The surface that the binder covered on the head completion nuclease of Vellamovirus was largely a run of strands bearing aromatic and aliphatic side chains. Polar loops bordered it, and a short helix and the chain's C-terminal tail closed off one side. The binder, a 63-residue miniprotein, lay across this surface with two helices and the loop that joined them.

The target sequence: MYFCDMNTSIVEWGSEEVIIPYRCPTDGRVHRYYPDFYIKVVSKSGMVSKYLIEVKPKKQTQAPNEKPKRKTASWRREVLTYAKNRAKWSAAEDFCEDRQMKFLILTEEHLGV

The starting binder: MSEEEEESEEEREERERMAELRSLVAEAFENRGLYDAEDEEELIEQIREGVKEFRRELEEARQ

The predicted pose of the binder on its target:
């Protein structure tokens, strides 16, 4: 009884402890991606689940406007940023699938800020 | 400022906002350590509630 009650809130987590290689679309080279967090949780049913978490602005999770009025320098940077993020996230999803983990992207909207 | 400098300032502000958000998430993990989610959606909600609670505590401390 007592050890369960006293230890039920134990959460294993880390910051930038996992390293994922990905091919960067801007230079074609392999770079290293460090997801913001790792967390291991024990569910209400006793199941152990492991997550990698990336915190990103909502704008960066959305594909750029496909038909801009003008293809400004800012728009082109947004396109490249999105391409790089998609490469990172694809690699992270593959990494997690291979290891029975889940990859989550959290935005300010998810977190209520 | 030039457009390039505005871009740099805007980029800096975004980095600062996201750094603060990451700090809030880390505090939620450190101080609200009961996470028992069954799936991704539930975990996201639990993290959101932890962040919200920590922010509320900060606001109350300022009053």
């Amino acid at each position: 009884m007592y050890f369960c009650d006293m230890n039920t809130s134990i959460v294993e987590w880390g910051s930038e402890e996992v390293i994922i290689p990905y091919r960067c679309p801007t230079d074609g080279r392999v770079h290293r991606y460090y997801p913001d967090f790792y967390i291991k949780v024990v569910s209400k049913s006793g199941m152990v689940s492991k997550y990698l978490i990336e915190v990103k602005p909502k704008k960066q999770t959305q594909a750029p406007n496909e038909k801009p009025k003008r293809k400004t320098a800012s728009w082109r940077r947004e396109v490249l940023t999105y391409a790089k993020n998609r490469a990172k996230w694809s690699a992270a999803e593959d990494f997690c699938e291979d290891r029975q983990m889940k990859f989550l992207i959290l935005t300010e909207e998810h977190l209520g800020v | 400022m030039s457009e390039e400098e505005e871009e740099s300032e805007e980029e800096r502000e975004e980095r600062e906002r996201m750094a603060e958000l990451r700090s809030l998430v880390a505090e939620a993990f450190e101080n609200r350590g009961l996470y028992d989610a069954e799936d991704e959606e539930e975990l996201i909600e639990q993290i959101r509630e932890g962040v919200k609670e920590f922010r509320r505590e900060l606001e109350e401390a300022r009053q």

In the starting design, the binder's first helix set L21, V25, A26 and F29 against a hydrophobic patch that included the target's W13, F37, V55 and L111. Its second helix rested L43, I44 and I47 on the target's Y51, L106 and H110, while the loop reached toward the target's S43, K44 and S45.

Every structure and every change in binding described here was a computer prediction, and none was observed in an experiment. Each trial made substitutions in the binder and was compared with the parent sequence, meaning the best design up to that point.

## Trial 1: L21Y/E30A

The pair L21Y/E30A, both in the first helix, was predicted to be beneficial. The binder's L21 had touched the target's V55, E108, L111 and V113, and the tyrosine kept only E108 and V113. At position 30, glutamate had lain against the target's W13, which alanine hardly reached. The binder's L34 also lost touch with the target's S9.

The interface thus shed contacts, so they did not explain the gain. Tyrosine may have suited a partly exposed edge, and alanine generally favors a helix, but neither substitution was tested alone. Both were carried forward in the new parent sequence.

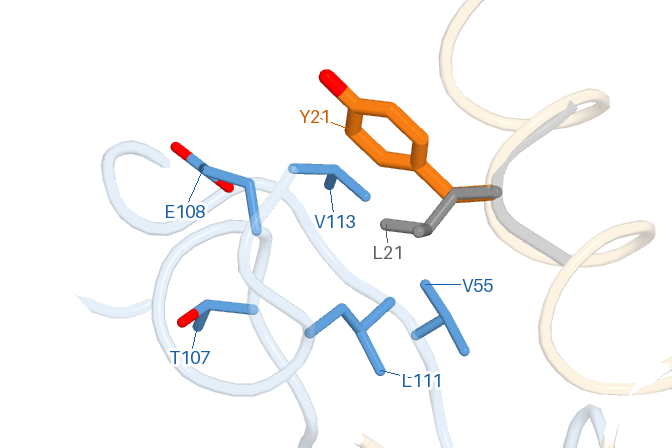
L21Y is shown near the target's V55, E108, L111 and V113, with the old side chain in gray, the new one in orange and target residues in blue. Each close-up shows one of several predicted models, with close polar atoms joined by dashes; the text follows the consensus of the predictions, so the two can differ.

## Trial 2: I44Q/R55M

With I44Q/R55M in the second helix, the modelled interaction got much weaker. The binder's I44 had sat on the target's L106 and H110, and its R55 on the target's V113. The variant could not be placed on the target reliably, so its contacts were unknown. A polar amide would plausibly be a poor replacement for isoleucine against a leucine, although the methionine might have contributed too.

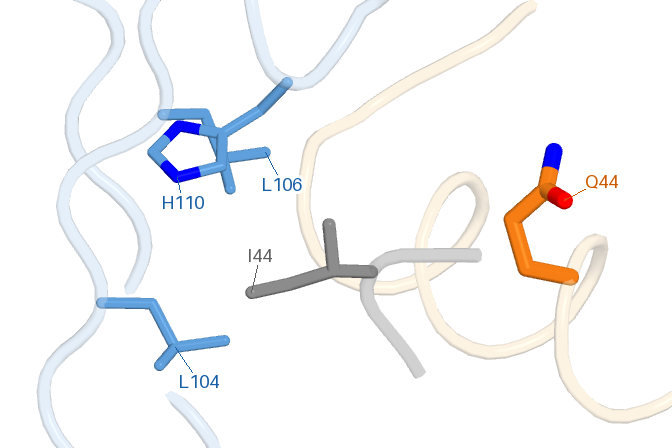
I44Q is shown near the target's L104, L106 and H110, with the variant laid onto the earlier design's pose.

## Trial 3: F29M/R48S

F29M/R48S underperformed in silico. In the first helix, F29 had spanned the target's W13, F37 and I39, whereas methionine missed F37. In the second, R48 had hydrogen-bonded to the backbone of the target's E109. Serine bonded to the backbone of H110 and L111 instead and still leaned on L111. The binder's E40 also left the target's K102. Losing a flat ring from an aromatic cluster was a likely cost, but it could not be separated from the shortening at position 48.

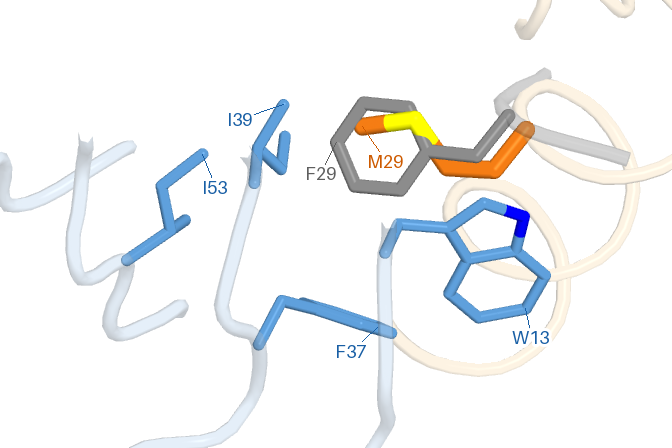
F29M is shown among the target's W13, F37, I39 and I53.

## Trial 4: F29R/D39Y

For F29R/D39Y, the predicted effect was strongly negative. The binder's F29 had been nestled against the target's W13, F37 and I39, while D39, in the loop, only grazed the target's Y51. No dependable binding geometry emerged for the variant. Burying a charge in that hydrophobic cluster seemed the likelier problem, which would fit the milder loss with methionine, though both trials included a second substitution.

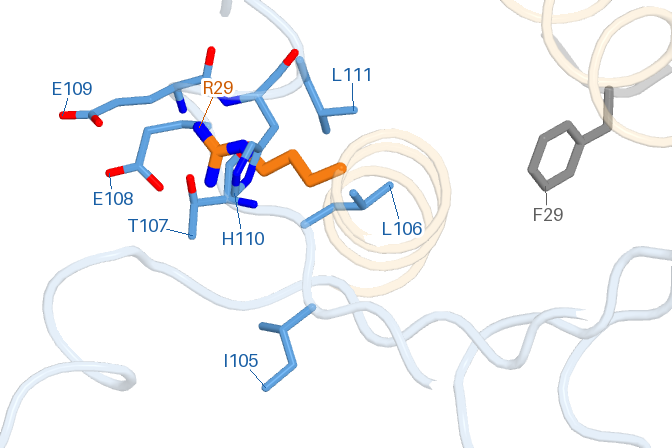
F29R is shown with the target's I105 through L111, with the variant laid onto the earlier design's pose.

## Trial 5: E38S/D39E

The loop substitutions E38S/D39E were predicted to be deleterious. The binder's E38 had hydrogen-bonded to the target's S43 and S45 and to the backbone of K44 and S45. Serine made no lasting contact, presumably because it was too short. Glutamate at 39 merely brushed the target's Y51, as aspartate had, and the binder's E40 lost the target's K102. The missing hydrogen bonds were the most apparent explanation, though E38S was never tried separately.

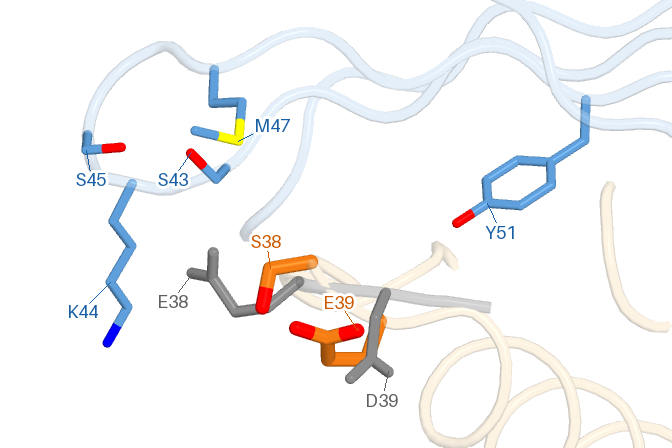
E38S and D39E are shown beside the target's S43, K44, S45, M47 and Y51.

## Trial 6: I47Y

I47Y, in the second helix, underperformed by a wide margin in silico. The binder's isoleucine had rested on the target's L106, and with tyrosine the complex had no trustworthy arrangement. Because this was a lone substitution, the loss could be assigned to it. The site probably lacked room for a rigid ring, or offered no partner for its hydroxyl group.

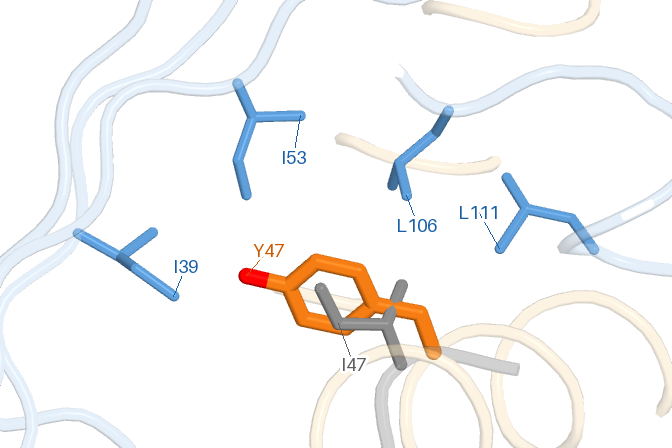
I47Y is shown with the target's I39, I53, L106 and L111.

## Trial 7: K52Q

K52Q was predicted to be neutral. The lysine, in the binder's second helix, had no persistent contact with the target, whereas glutamine hydrogen-bonded to the backbone of the target's L111 and G112. Exposed hydrogen bonds often just replace bonds to water, which may be why these brought no clear benefit. The parent sequence was kept.

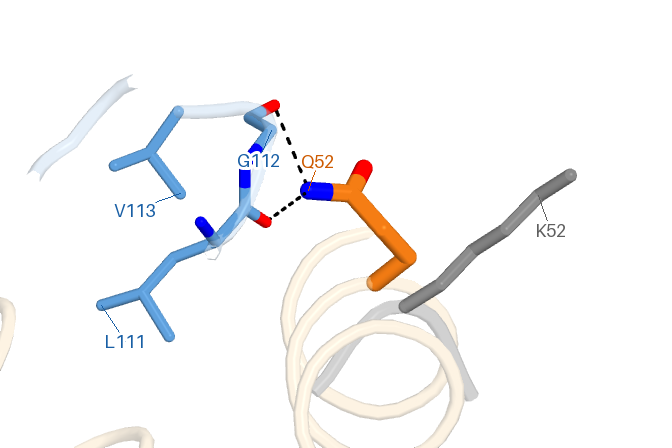
K52Q is shown next to the target's L111, G112 and V113.

## Trial 8: V25Y/E40S

The modelled interaction became far weaker with V25Y/E40S. In the first helix, V25 had fitted against the target's F37 and L111. Tyrosine kept both, reached V55 and L106, and hydrogen-bonded to the backbone of T107. In the second helix, serine gave up E40's packing on the target's K102 and L104, only skimming Y51 and L104.

Elsewhere, the binder's Y21 and V51 gained the target's L111, and its A30 gained W13. However, the binder's I47 came off the target's L106, and E38 lost its bond to S43. The large ring may have wedged into the interface and displaced its neighbors, although the shorter side chain at 40 could also have been responsible.

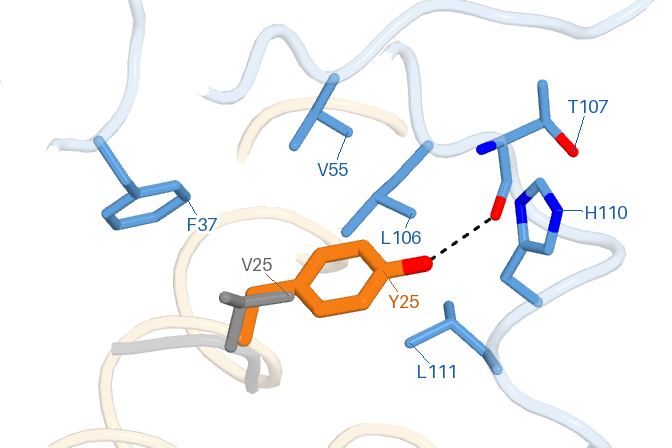
V25Y is shown among the target's F37, V55, L106, T107, H110 and L111.

## Trial 9: A30M

A30M left the modelled interaction essentially unchanged. Methionine settled against the target's W13, which the alanine in the first helix had scarcely touched. The binder's A26 and F29 already covered that tryptophan, so further burial may have offered little. Alanine stayed in the parent sequence.

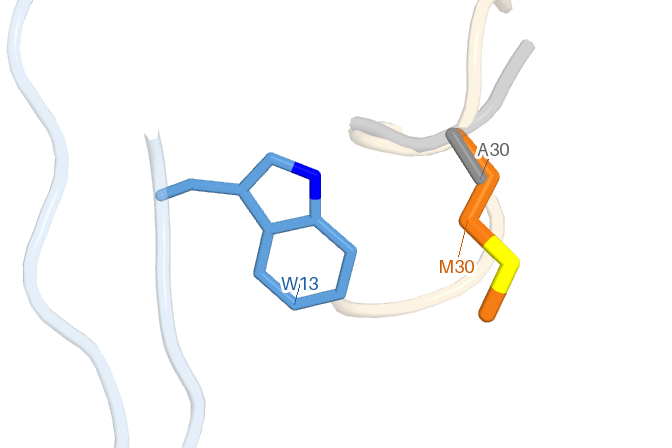
A30M is shown beside the target's W13.

## Trial 10: I47L

The predicted effect of I47L was negligible. Leucine exchanged the isoleucine's contact with the target's L106 for one with L111, and the binder's R48 picked up the target's G112. Set beside I47Y, this suggested that the position accepted an aliphatic side chain of about this size, whichever way it branched. Isoleucine was retained.

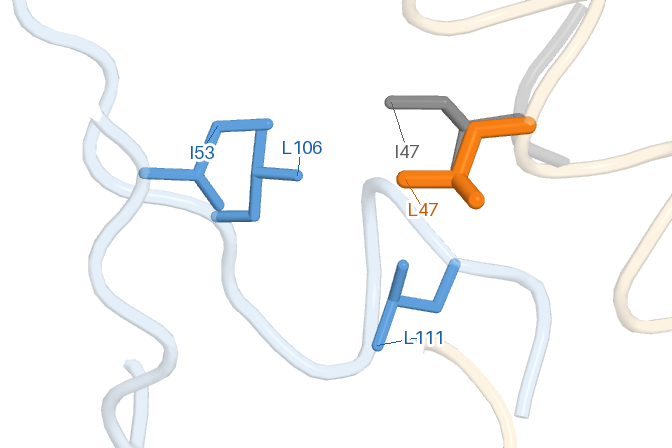
I47L is shown with the target's I53, L106 and L111.

## Trial 11: A37V

A37V, in the binder's loop, outperformed the parent sequence in silico. Alanine had been just within reach of the target's V41 and S43. Valine packed against V41 and S9, and its backbone hydrogen-bonded to S9. Nearby, the backbone of the binder's L34 formed bonds with the target's T8 and the backbone of S9, and the binder's F29 gained the target's I10. The binder's Y21 lost the target's E108, and its E40 lost K102.

Valine favors an extended backbone and adds a little hydrophobic surface, so it may have helped the loop lie along the target's N-terminal segment. A37V joined L21Y/E30A in the parent sequence.

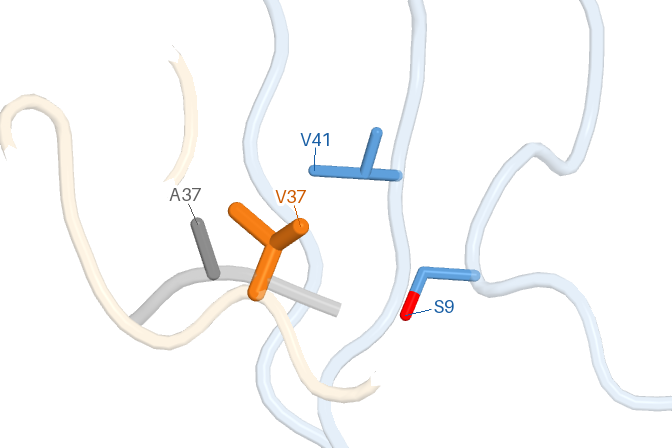
A37V is shown with the target's S9 and V41.

## Trial 12: V25I/Y35A

V25I/Y35A was predicted to make little difference. Isoleucine touched the target's F37 and L111 just as valine had, suggesting room for an extra carbon. In the loop, Y35 had lain on the target's N7 and T8, while alanine made a backbone hydrogen bond to S9.

The binder's D36 traded its bond with the target's S9 for one to the backbone of K44. The binder's Y21 gained the target's L111, its R22 gained F37, and its M18 lost V55. These shifts may have balanced out, and neither substitution was kept.

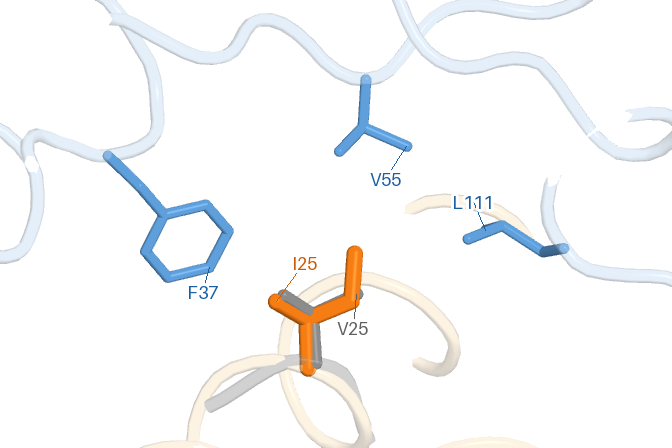
V25I is shown among the target's F37, V55 and L111.

## Trial 13: D36V/K52Q

D36V/K52Q performed about as well as the parent sequence in silico. Valine in the loop preserved the aspartate's packing on the target's K44 but not its backbone bond to S9. Glutamine again bonded to the backbone of the target's L111 and G112.

The binder's L34 lost its bonds to the target's T8 and S9 but reached V11. Its F29 swapped the target's I10 for I53, and its Y21 regained E108. New packing may have offset the lost bonds, and a negative charge at binder position 36 appeared dispensable here. The parent sequence stood.

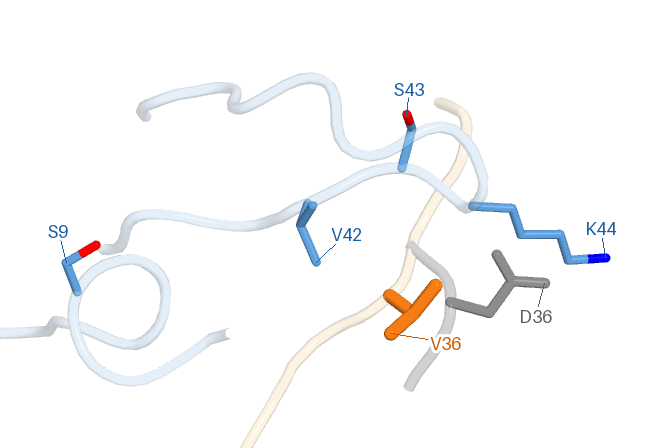
D36V is shown near the target's S9, V42, S43 and K44.

## Trial 14: L34I

L34I, in the loop, was predicted to be deleterious. Isoleucine kept the leucine's packing on the target's I10 and the backbone pairing with S9, but lost the bond to T8. The binder's V37 also slipped off the target's V41. Isoleucine branches closer to the backbone than leucine does, which may have hindered the loop from seating fully.

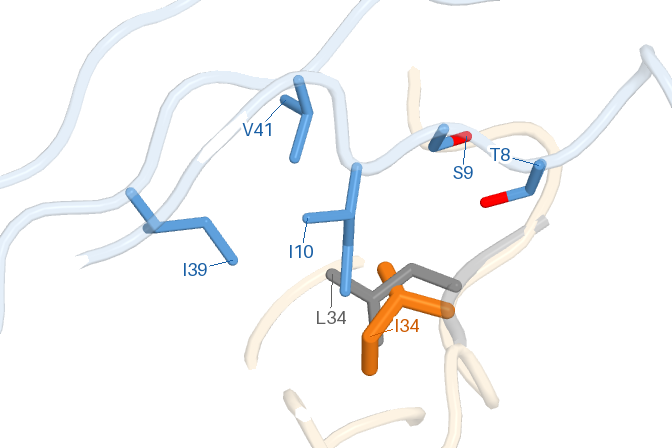
L34I is shown with the target's T8, S9, I10, I39 and V41.

## Trial 15: Y35A/D36V

Combining Y35A/D36V made the modelled interaction weaker. Alanine again replaced packing on the target's N7 and T8 with a backbone bond to S9. This time valine lost both the target's K44 and the bond to S9, which it only grazed. The binder's V37 lost its packing and hydrogen bond with S9 too, although its E38 gained a bond to the backbone of the target's K44.

Each substitution had appeared earlier in a neutral pair. The loop perhaps tolerated losing one of these neighboring side chains but not both.

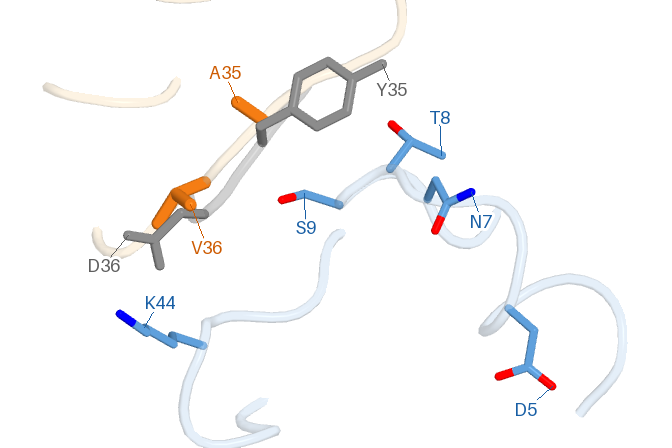
Y35A and D36V are shown near the target's D5, N7, T8, S9 and K44.

## Trial 16: E4F/L34I

E4F/L34I had a negative predicted effect. Near the binder's N terminus, E4 had only brushed the target's R77, and phenylalanine found no stable partner. Isoleucine at 34 lost the leucine's bonds to the target's T8 and S9 and its packing on I10, remaining loosely near S9, I39 and V41. The binder's V37 also let go of S9. Since L34I had underperformed alone, it was the likelier cause.

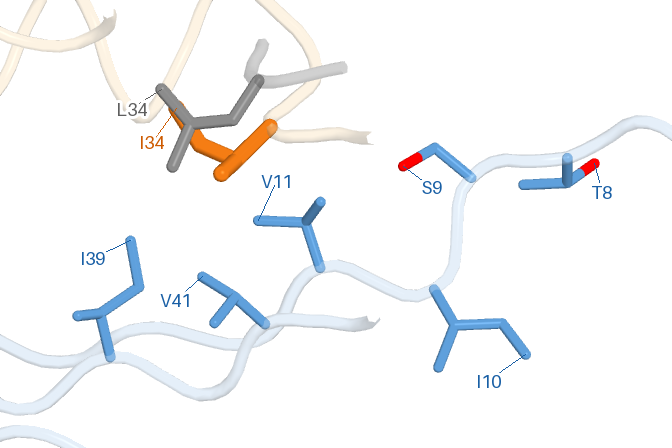
L34I is shown with the target's T8, S9, I10, V11, I39 and V41.

## The design and its target

The best design was the one from trial 11, carrying L21Y/E30A/A37V. It was predicted to bind far better than the starting binder, and its interface was modelled with confidence.

The final sequence: MSEEEEESEEEREERERMAEYRSLVAEAFANRGLYDVEDEEELIEQIREGVKEFRRELEEARQ

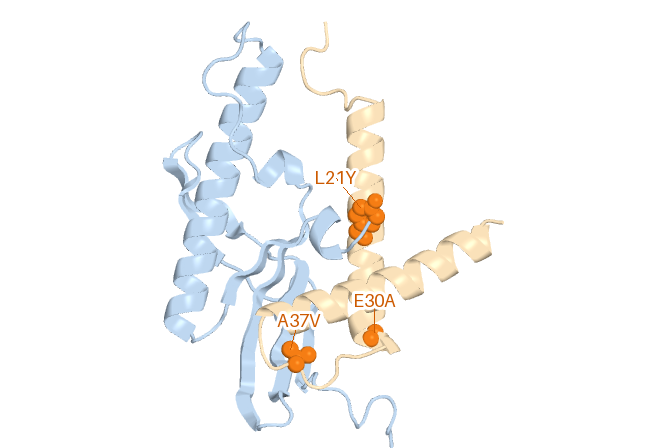
The whole final complex is shown with the target in pale blue, the binder in pale orange and the side chains that differ from the start as orange spheres.

The predictions favored a closely fitted hydrophobic center: phenylalanine at binder position 29 against the target's W13, F37 and I39, valine or isoleucine at 25 against F37 and L111, isoleucine at 44 on L106, and isoleucine or leucine at 47. Tyrosine at 21 and alanine at 30 were favored as a pair. The binder's M18 on the target's P57 and the salt bridge from its R22 to the target's D36 persisted, but were never tested.

In the binder's loop, the predictions favored leucine at 34 and valine at 37, with the backbone lying along the target's T8 and S9. They also leaned toward keeping E38 and at least one of Y35 and D36. Extra contacts from positions 30 and 52 brought no predicted gain. The clearest things to avoid were tyrosine at 47 and isoleucine at 34. On the weaker evidence of paired substitutions, the predictions also disfavored a large ring at 25 and polar or charged side chains at 29 and 44.